# Mutations at the interface of a minibinder and an HPt domain

Target, an HPt domain-containing protein from the Bacteroidota/Chlorobiota group: MDKLYSTDKIMTYVGNSEENCKELLRLFAETIPVELDKLRAEITNKNWEKAHEILHRIKPSFEIMQIKYGSEEFIKLNNNISSKIDLDNSLELYNNMKNHIFKAIEEIMVDINKD

Starting minibinder, 94 residues: VRDAVRAWRALYRAVPRIRESVKKAAQGEGDLNDIIKLLQFVLDLIDHQRDVTKAFINSDDGGGKDDAKEVLEKLKEAYKQVDKLLKEVEIMAQ

Structure prediction before any mutation:
Amino acid sequence: MDKLYSTDKIMTYVGNSEENCKELLRLFAETIPVELDKLRAEITNKNWEKAHEILHRIKPSFEIMQIKYGSEEFIKLNNNISSKIDLDNSLELYNNMKNHIFKAIEEIMVDINKD
Amino acid sequence: VRDAVRAWRALYRAVPRIRESVKKAAQGEGDLNDIIKLLQFVLDLIDHQRDVTKAFINSDDGGGKDDAKEVLEKLKEAYKQVDKLLKEVEIMAQ
Repeated sequence: MDKLYSTDKIMTYVGNSEENCKELLRLFAETIPVELDKLRAEITNKNWEKAHEILHRIKPSFEIMQIKYGSEEFIKLNNNISSKIDLDNSLELYNNMKNHIFKAIEEIMVDINKD
Repeated sequence: VRDAVRAWRALYRAVPRIRESVKKAAQGEGDLNDIIKLLQFVLDLIDHQRDVTKAFINSDDGGGKDDAKEVLEKLKEAYKQVDKLLKEVEIMAQ
């Protein structure tokens, strides 16, 4: 079964401590849900510039973790908000993206808690 | 406070390793764009931990607020170090 995330880039550039890698994964799993809640609030309040700032902040984390699903929703959401296009569809894109990210976070938490 | 110390320690351990990776990438061993993304990832984690630590300091409960204030200062220092490294790597990648 293919994993929903990858630690390959973290291990390549941060080094060989499996325990430190697990702690960085735990920090990711703790940080992203909070940022997603803030993103939802900004979308709901139509604060498009702040919503775009949050997406920009999340993007490196999404890419470094190589999250398998949700990139199409992320890219479309980001482009629509930055260009002020199809904004009424933003919560649907957000929810689909969030569901993919949360499935990856669930897998991360299972993996780091096995040991 | 315990969670904040754990987070600080993990981030503190990561920075020297990333510096070594920057040296290797300057010699052609690695991808500077990946390192930029990694540094941005780490800055985001530090920002979140600073917010969590501030919230703990401002809470009505809990011993350890002096320890939390110390961790907050360490996280501010870490942010500066990582942000400086990010800017250096961004220049290298241009």

The site is mostly helical. Target residues Y13, V14, L27, F28 and I64 offer hydrophobic surface, among charged residues such as K9, E23, E30, E35, K38, R57 and E63. The binder meets it with helices 1 and 2 and a loop.

All structures and binding outcomes here are computed, not measured. Each mutant is built on, and compared with, the best design so far, called the template. Mutations are always in the binder, and target residues are identified as such.

## Charged contacts and the surface around target L27

K37L is likely a wash. Binder K37, in helix 2, packs against target E63 and I64 and forms a salt bridge with E63. Leucine gives up the bridge and rests on target P60 and E63, while binder D51 loses its bridge to target K38. Neither ion pair appears essential.

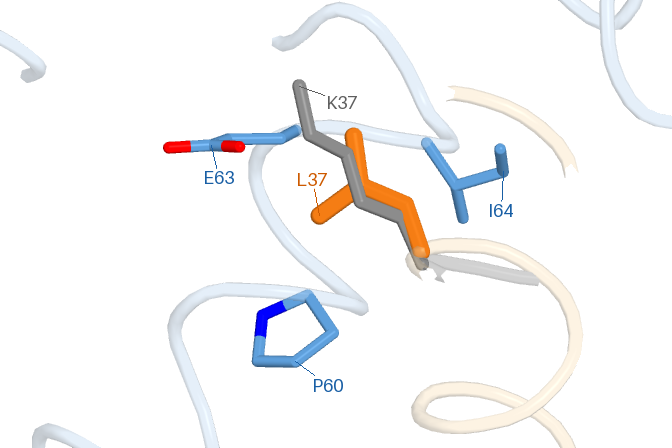
K37L beside target P60, E63 and I64, with the old side chain in gray, the new one in orange and target residues in blue. These views use one predicted model apiece and draw its polar contacts as dashes; the discussion ignores those that don't recur across predictions.

The D51E variant should bind as well as the template. Both acids form a salt bridge from helix 2 to target K38, whose flexible side chain presumably accommodates the extra methylene.

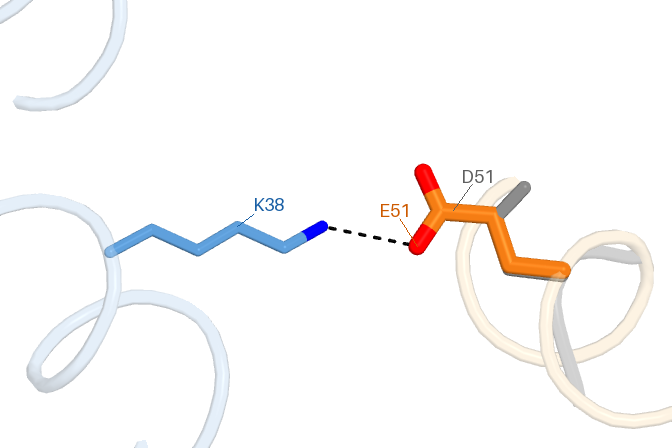
D51E with target K38.

Variant L11I shows no change in predicted affinity. Binder L11, in helix 1, lies against target L27, whereas isoleucine makes no lasting contact, and binder R6 stops packing on target E23. These contacts seem to contribute little, so the starting design remains the template.

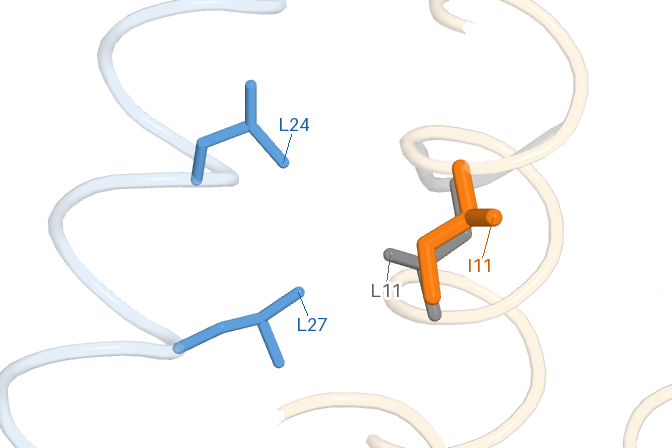
L11I with target L24 and L27.

## The middle of helix 2 and its surroundings

The D44L mutant should bind more avidly than the template. Binder D44 pairs with target R57 but also sits near the like charge of target E35. Leucine packs against target T31, E35, R57 and I58. Relief of repulsion and added nonpolar contact probably outweigh the lost salt bridge. D44L is carried forward.

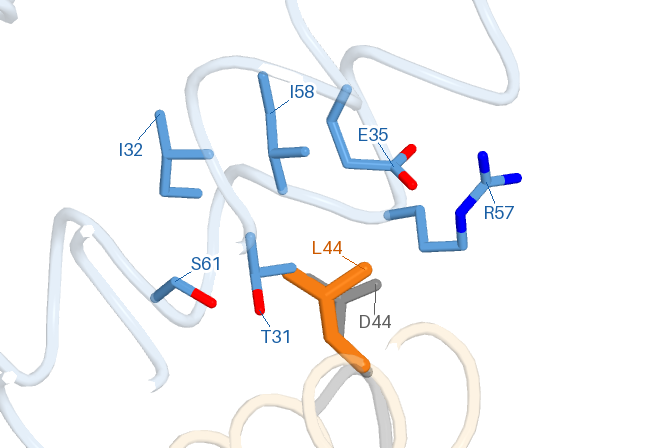
D44L among target T31, E35, R57 and I58.

K37I with L38Y is likely a setback. Isoleucine trades the salt bridge to target E63 for packing alone, and tyrosine keeps target Y13 and I64 but loses V14. Binder S21 and D31 also lose their hydrogen bonds to target Y13. The bulkier ring may unsettle this corner, although the two mutations are not separated.

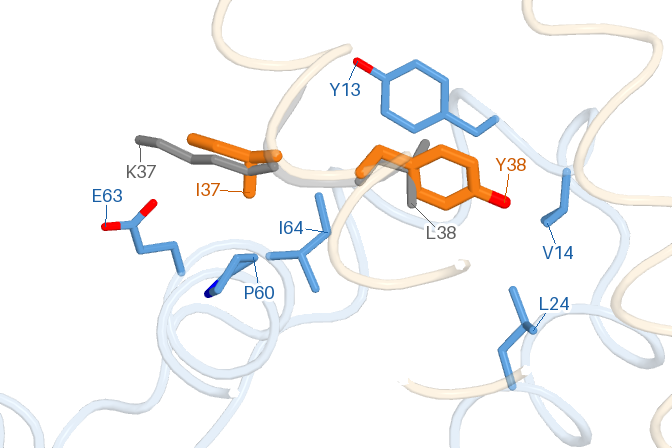
K37I and L38Y near target Y13, V14, E63 and I64.

The L45F variant should bind less tightly than the template. Binder L45 sits on target L27 and T31, and phenylalanine reaches L24 and F28 as well. However, binder I18 leaves target V14 and binder Q49 leaves target L27. The ring may be too large to fit without displacing other contacts.

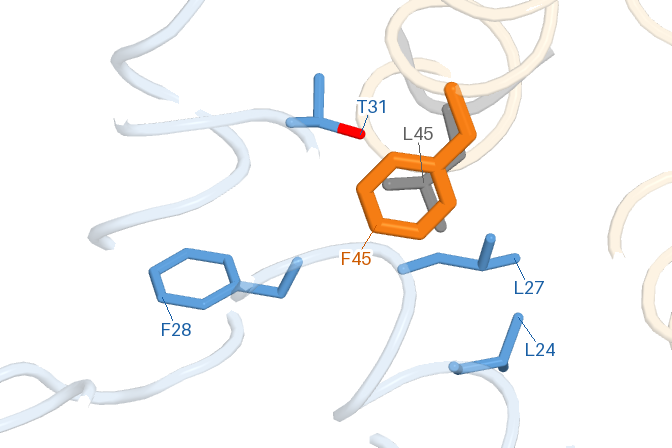
L45F against target L24, L27, F28 and T31.

Variant P16I/Q49F shows a gain in predicted affinity. Binder Q49 touches target L27, and phenylalanine covers both L27 and E30, plausibly a better match for the leucine surface. Position 16 makes no sustained target contact with either residue, but removing proline may regularize helix 1.

In that helix, the backbone at A10 and A14 gains hydrogen bonds to target N20, and binder R13 pairs with target E23 as binder R6 lets go of it. Binder I18 and L38 lose contact with target V14. Neither mutation can be credited alone, and both enter the template.

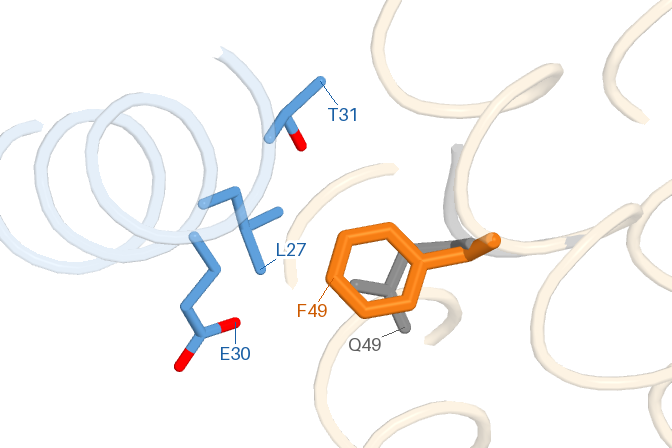
Q49F with target L27, E30 and T31.

The R13N/F41I mutant should bind less avidly than the template. Asparagine loses the salt bridge to target E23 and only grazes target N20. Binder F41 packs against target F28, S61 and I64, while isoleucine exchanges F28 for P60. Either the lost charge pair or the altered packing could be responsible.

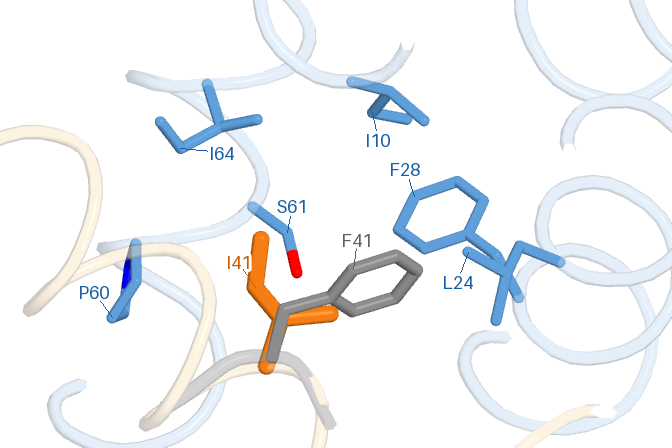
F41I near target F28, P60, S61 and I64.

## Polar contacts along the helices

R6N with F49Y is likely neutral. Replacing binder R6 removes both a salt bridge to target E30 and a close approach to the like charge of target R26, effects that may cancel. Tyrosine at 49 keeps the packing on target L27 and hydrogen-bonds to E30.

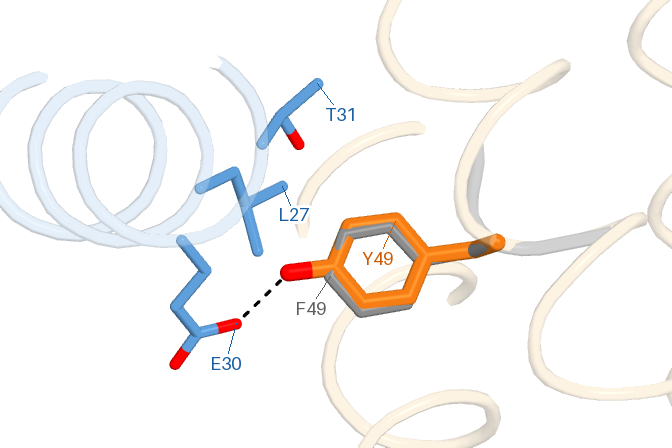
F49Y with target L27, E30 and T31.

The D34S/F49Y variant should match the template in affinity. Serine stays against target Y13 but gives up the packing and salt bridge that binder D34 makes with target K9. Tyrosine again hydrogen-bonds to target E30. The bridge seems dispensable, at least alongside F49Y, and neither double mutant is retained.

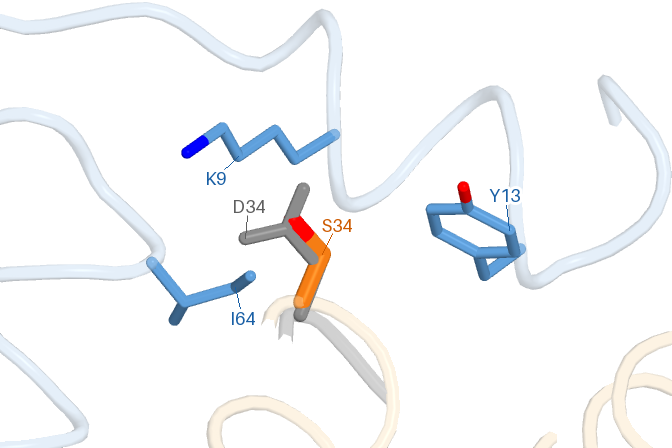
D34S near target K9, Y13 and I64.

Variant H48R/D51S shows a loss in predicted affinity. Arginine packs on target T31 and V34 as histidine does, but serine abandons target K38. Together the mutations make this stretch more positive near that lysine, which may be unfavorable. Binder A10 also loses its contacts with target N20 and E23, so the cause is uncertain.

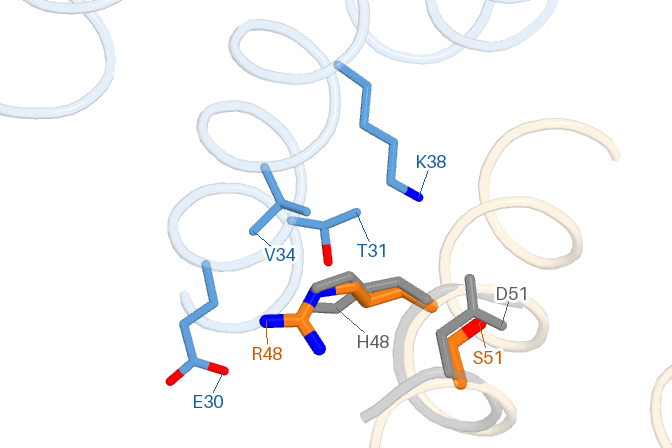
H48R and D51S with target T31, V34 and K38.

## The region around target F28 and P60

The F41L mutant should bind just as the template does. Of the target residues touched by phenylalanine, F28, S61 and I64, leucine retains only S61. Binder D34 picks up target I64 and binder K37 picks up target P60, perhaps compensating. An aromatic ring is evidently not required here.

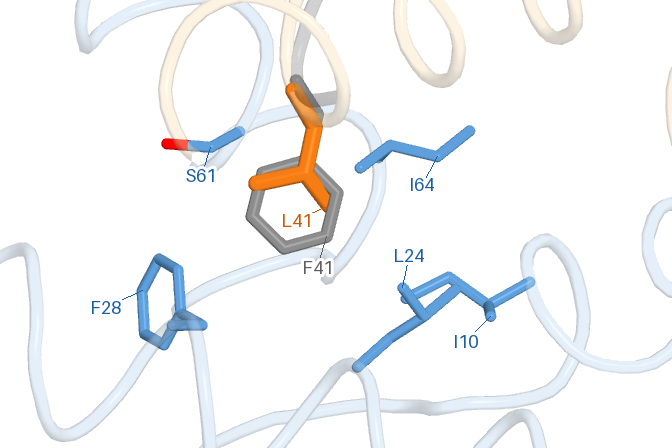
F41L near target F28, S61 and I64.

Q40Y is likely a setback. Glutamine and tyrosine both rest on target P60, so the ring finds no new partner. In helix 1, binder A10 loses target N20 and E23, and binder R13 loses its bridge to E23. The local contacts do not explain the result, which may reflect a shift of the whole binder.

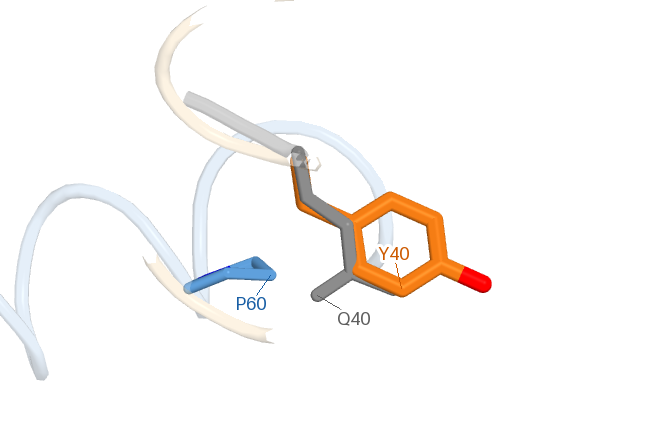
Q40Y beside target P60.

The F41Y variant should bind about as tightly as the template. Tyrosine preserves the packing on target F28, S61 and I64 and adds hydrogen bonds to the backbone of target L24 and F28. These may only repay the cost of removing the hydroxyl from water. The template keeps F41.

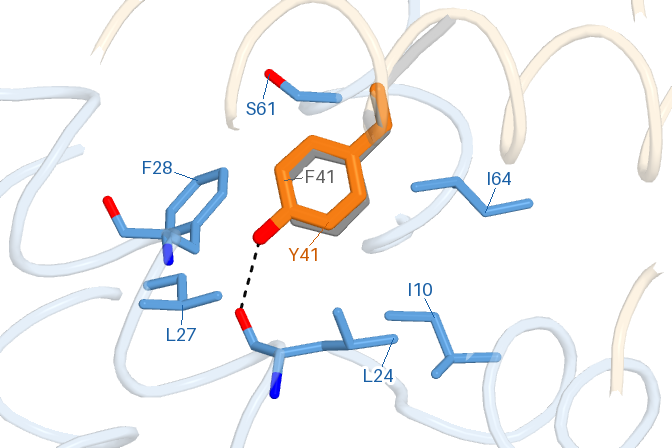
F41Y among target L24, F28, S61 and I64.

## The face around target N20 and the flanks of helix 2

Variant A14E shows a large loss in predicted affinity. Binder A14 packs against target L24, and its backbone hydrogen-bonds to target N20. Glutamate contacts target V14, N20 and L24 and also hydrogen-bonds to N20, but binder A10 loses its bond to N20 and binder R13 its bridge to target E23. A longer, charged side chain between two hydrophobic residues probably brings both crowding and a desolvation cost.

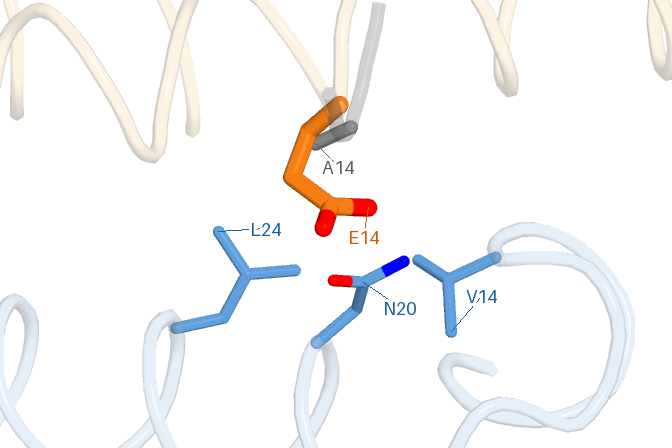
A14E against target V14, N20 and L24.

The D51E mutant, now built on the template containing L44, I16 and F49, should bind just as that template does. Glutamate preserves the bridge to target K38 but approaches the like charge of target E35, with no apparent net effect.

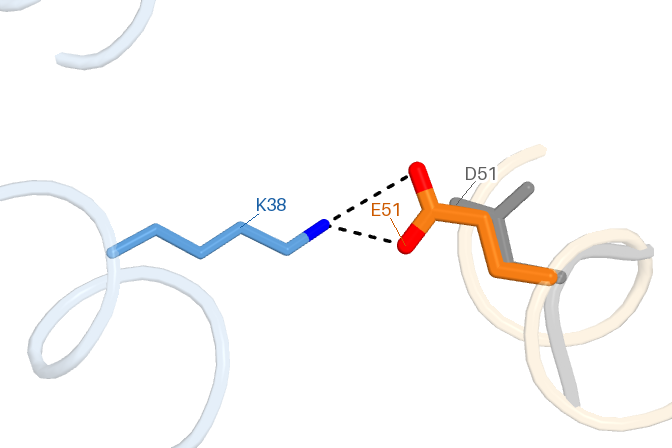
D51E and its partner, target K38.

A7I with F41W is likely a setback. Isoleucine touches target L27 as alanine does, and tryptophan adds target I10 and M65 to the contacts of phenylalanine. Meanwhile, binder A10 and A14 lose their backbone bonds to target N20, and binder R13 loses its bridge to target E23. Added bulk at either position may push helix 1 out of place.

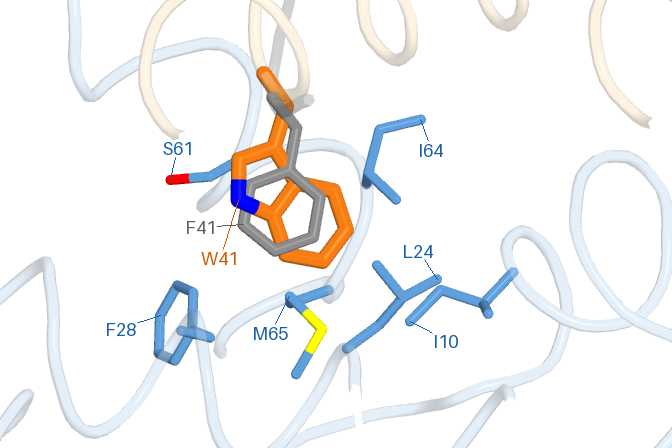
F41W among target I10, F28, S61, I64 and M65.

The K37L variant of this template should bind with unchanged strength. Lysine pairs with target E63 but now also lies near the positive charge of target K9. Leucine removes both interactions and packs on target P60, E63 and I64, apparently an even exchange. It is not carried forward.

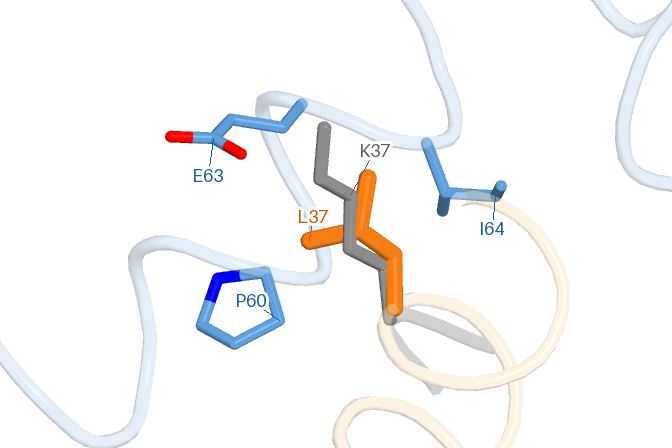
K37L with target P60, E63 and I64.

## What the predictions favor

The best design carries P16I, D44L and Q49F. It is predicted to bind far better than the starting design, with a confidently modelled interface.

Its sequence is: VRDAVRAWRALYRAVIRIRESVKKAAQGEGDLNDIIKLLQFVLLLIDHFRDVTKAFINSDDGGGKDDAKEVLEKLKEAYKQVDKLLKEVEIMAQ

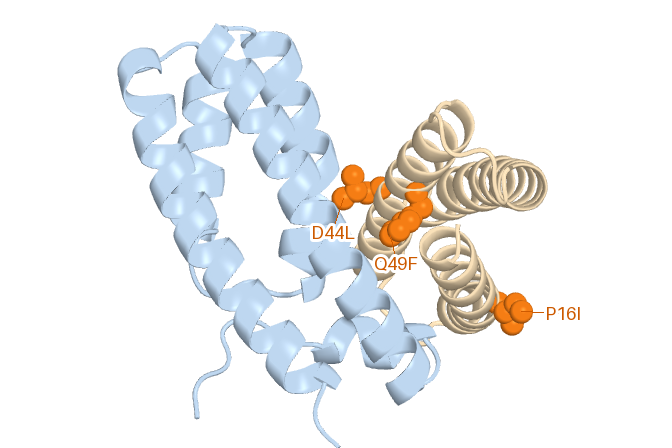
The final complex, with the target in pale blue, the binder in pale orange and side chains that differ from the start as orange spheres.

The predictions favor a hydrophobic face on helix 2 with side chains of fitting size. Leucine at binder position 44, against target T31, E35 and I58, is the one gain traced to a single mutation. Position 45 prefers leucine to phenylalanine, and position 41 accepts phenylalanine, tyrosine or leucine. Phenylalanine at 49, over target L27, is favored together with isoleucine at 16, and tyrosine appears to serve at 49 too.

On helix 1, the models favor a small residue at 14 and preservation of the backbone bonds to target N20 and the bridge from binder R13 to target E23. Several weaker mutants lose these contacts, and another loses the bonds from binder S21 and D31 to target Y13. The salt bridges from binder positions 6, 34 and 37 appear more negotiable, and either acid suits position 51.

The changes to avoid are glutamate at 14 above all, aspartate at 44, phenylalanine at 45 and tyrosine at 40. The pairs K37I/L38Y, R13N/F41I, H48R/D51S and A7I/F41W are also disfavored, without a clear culprit in each. A larger side chain that touches more of this target often lowers predicted affinity when contacts elsewhere give way.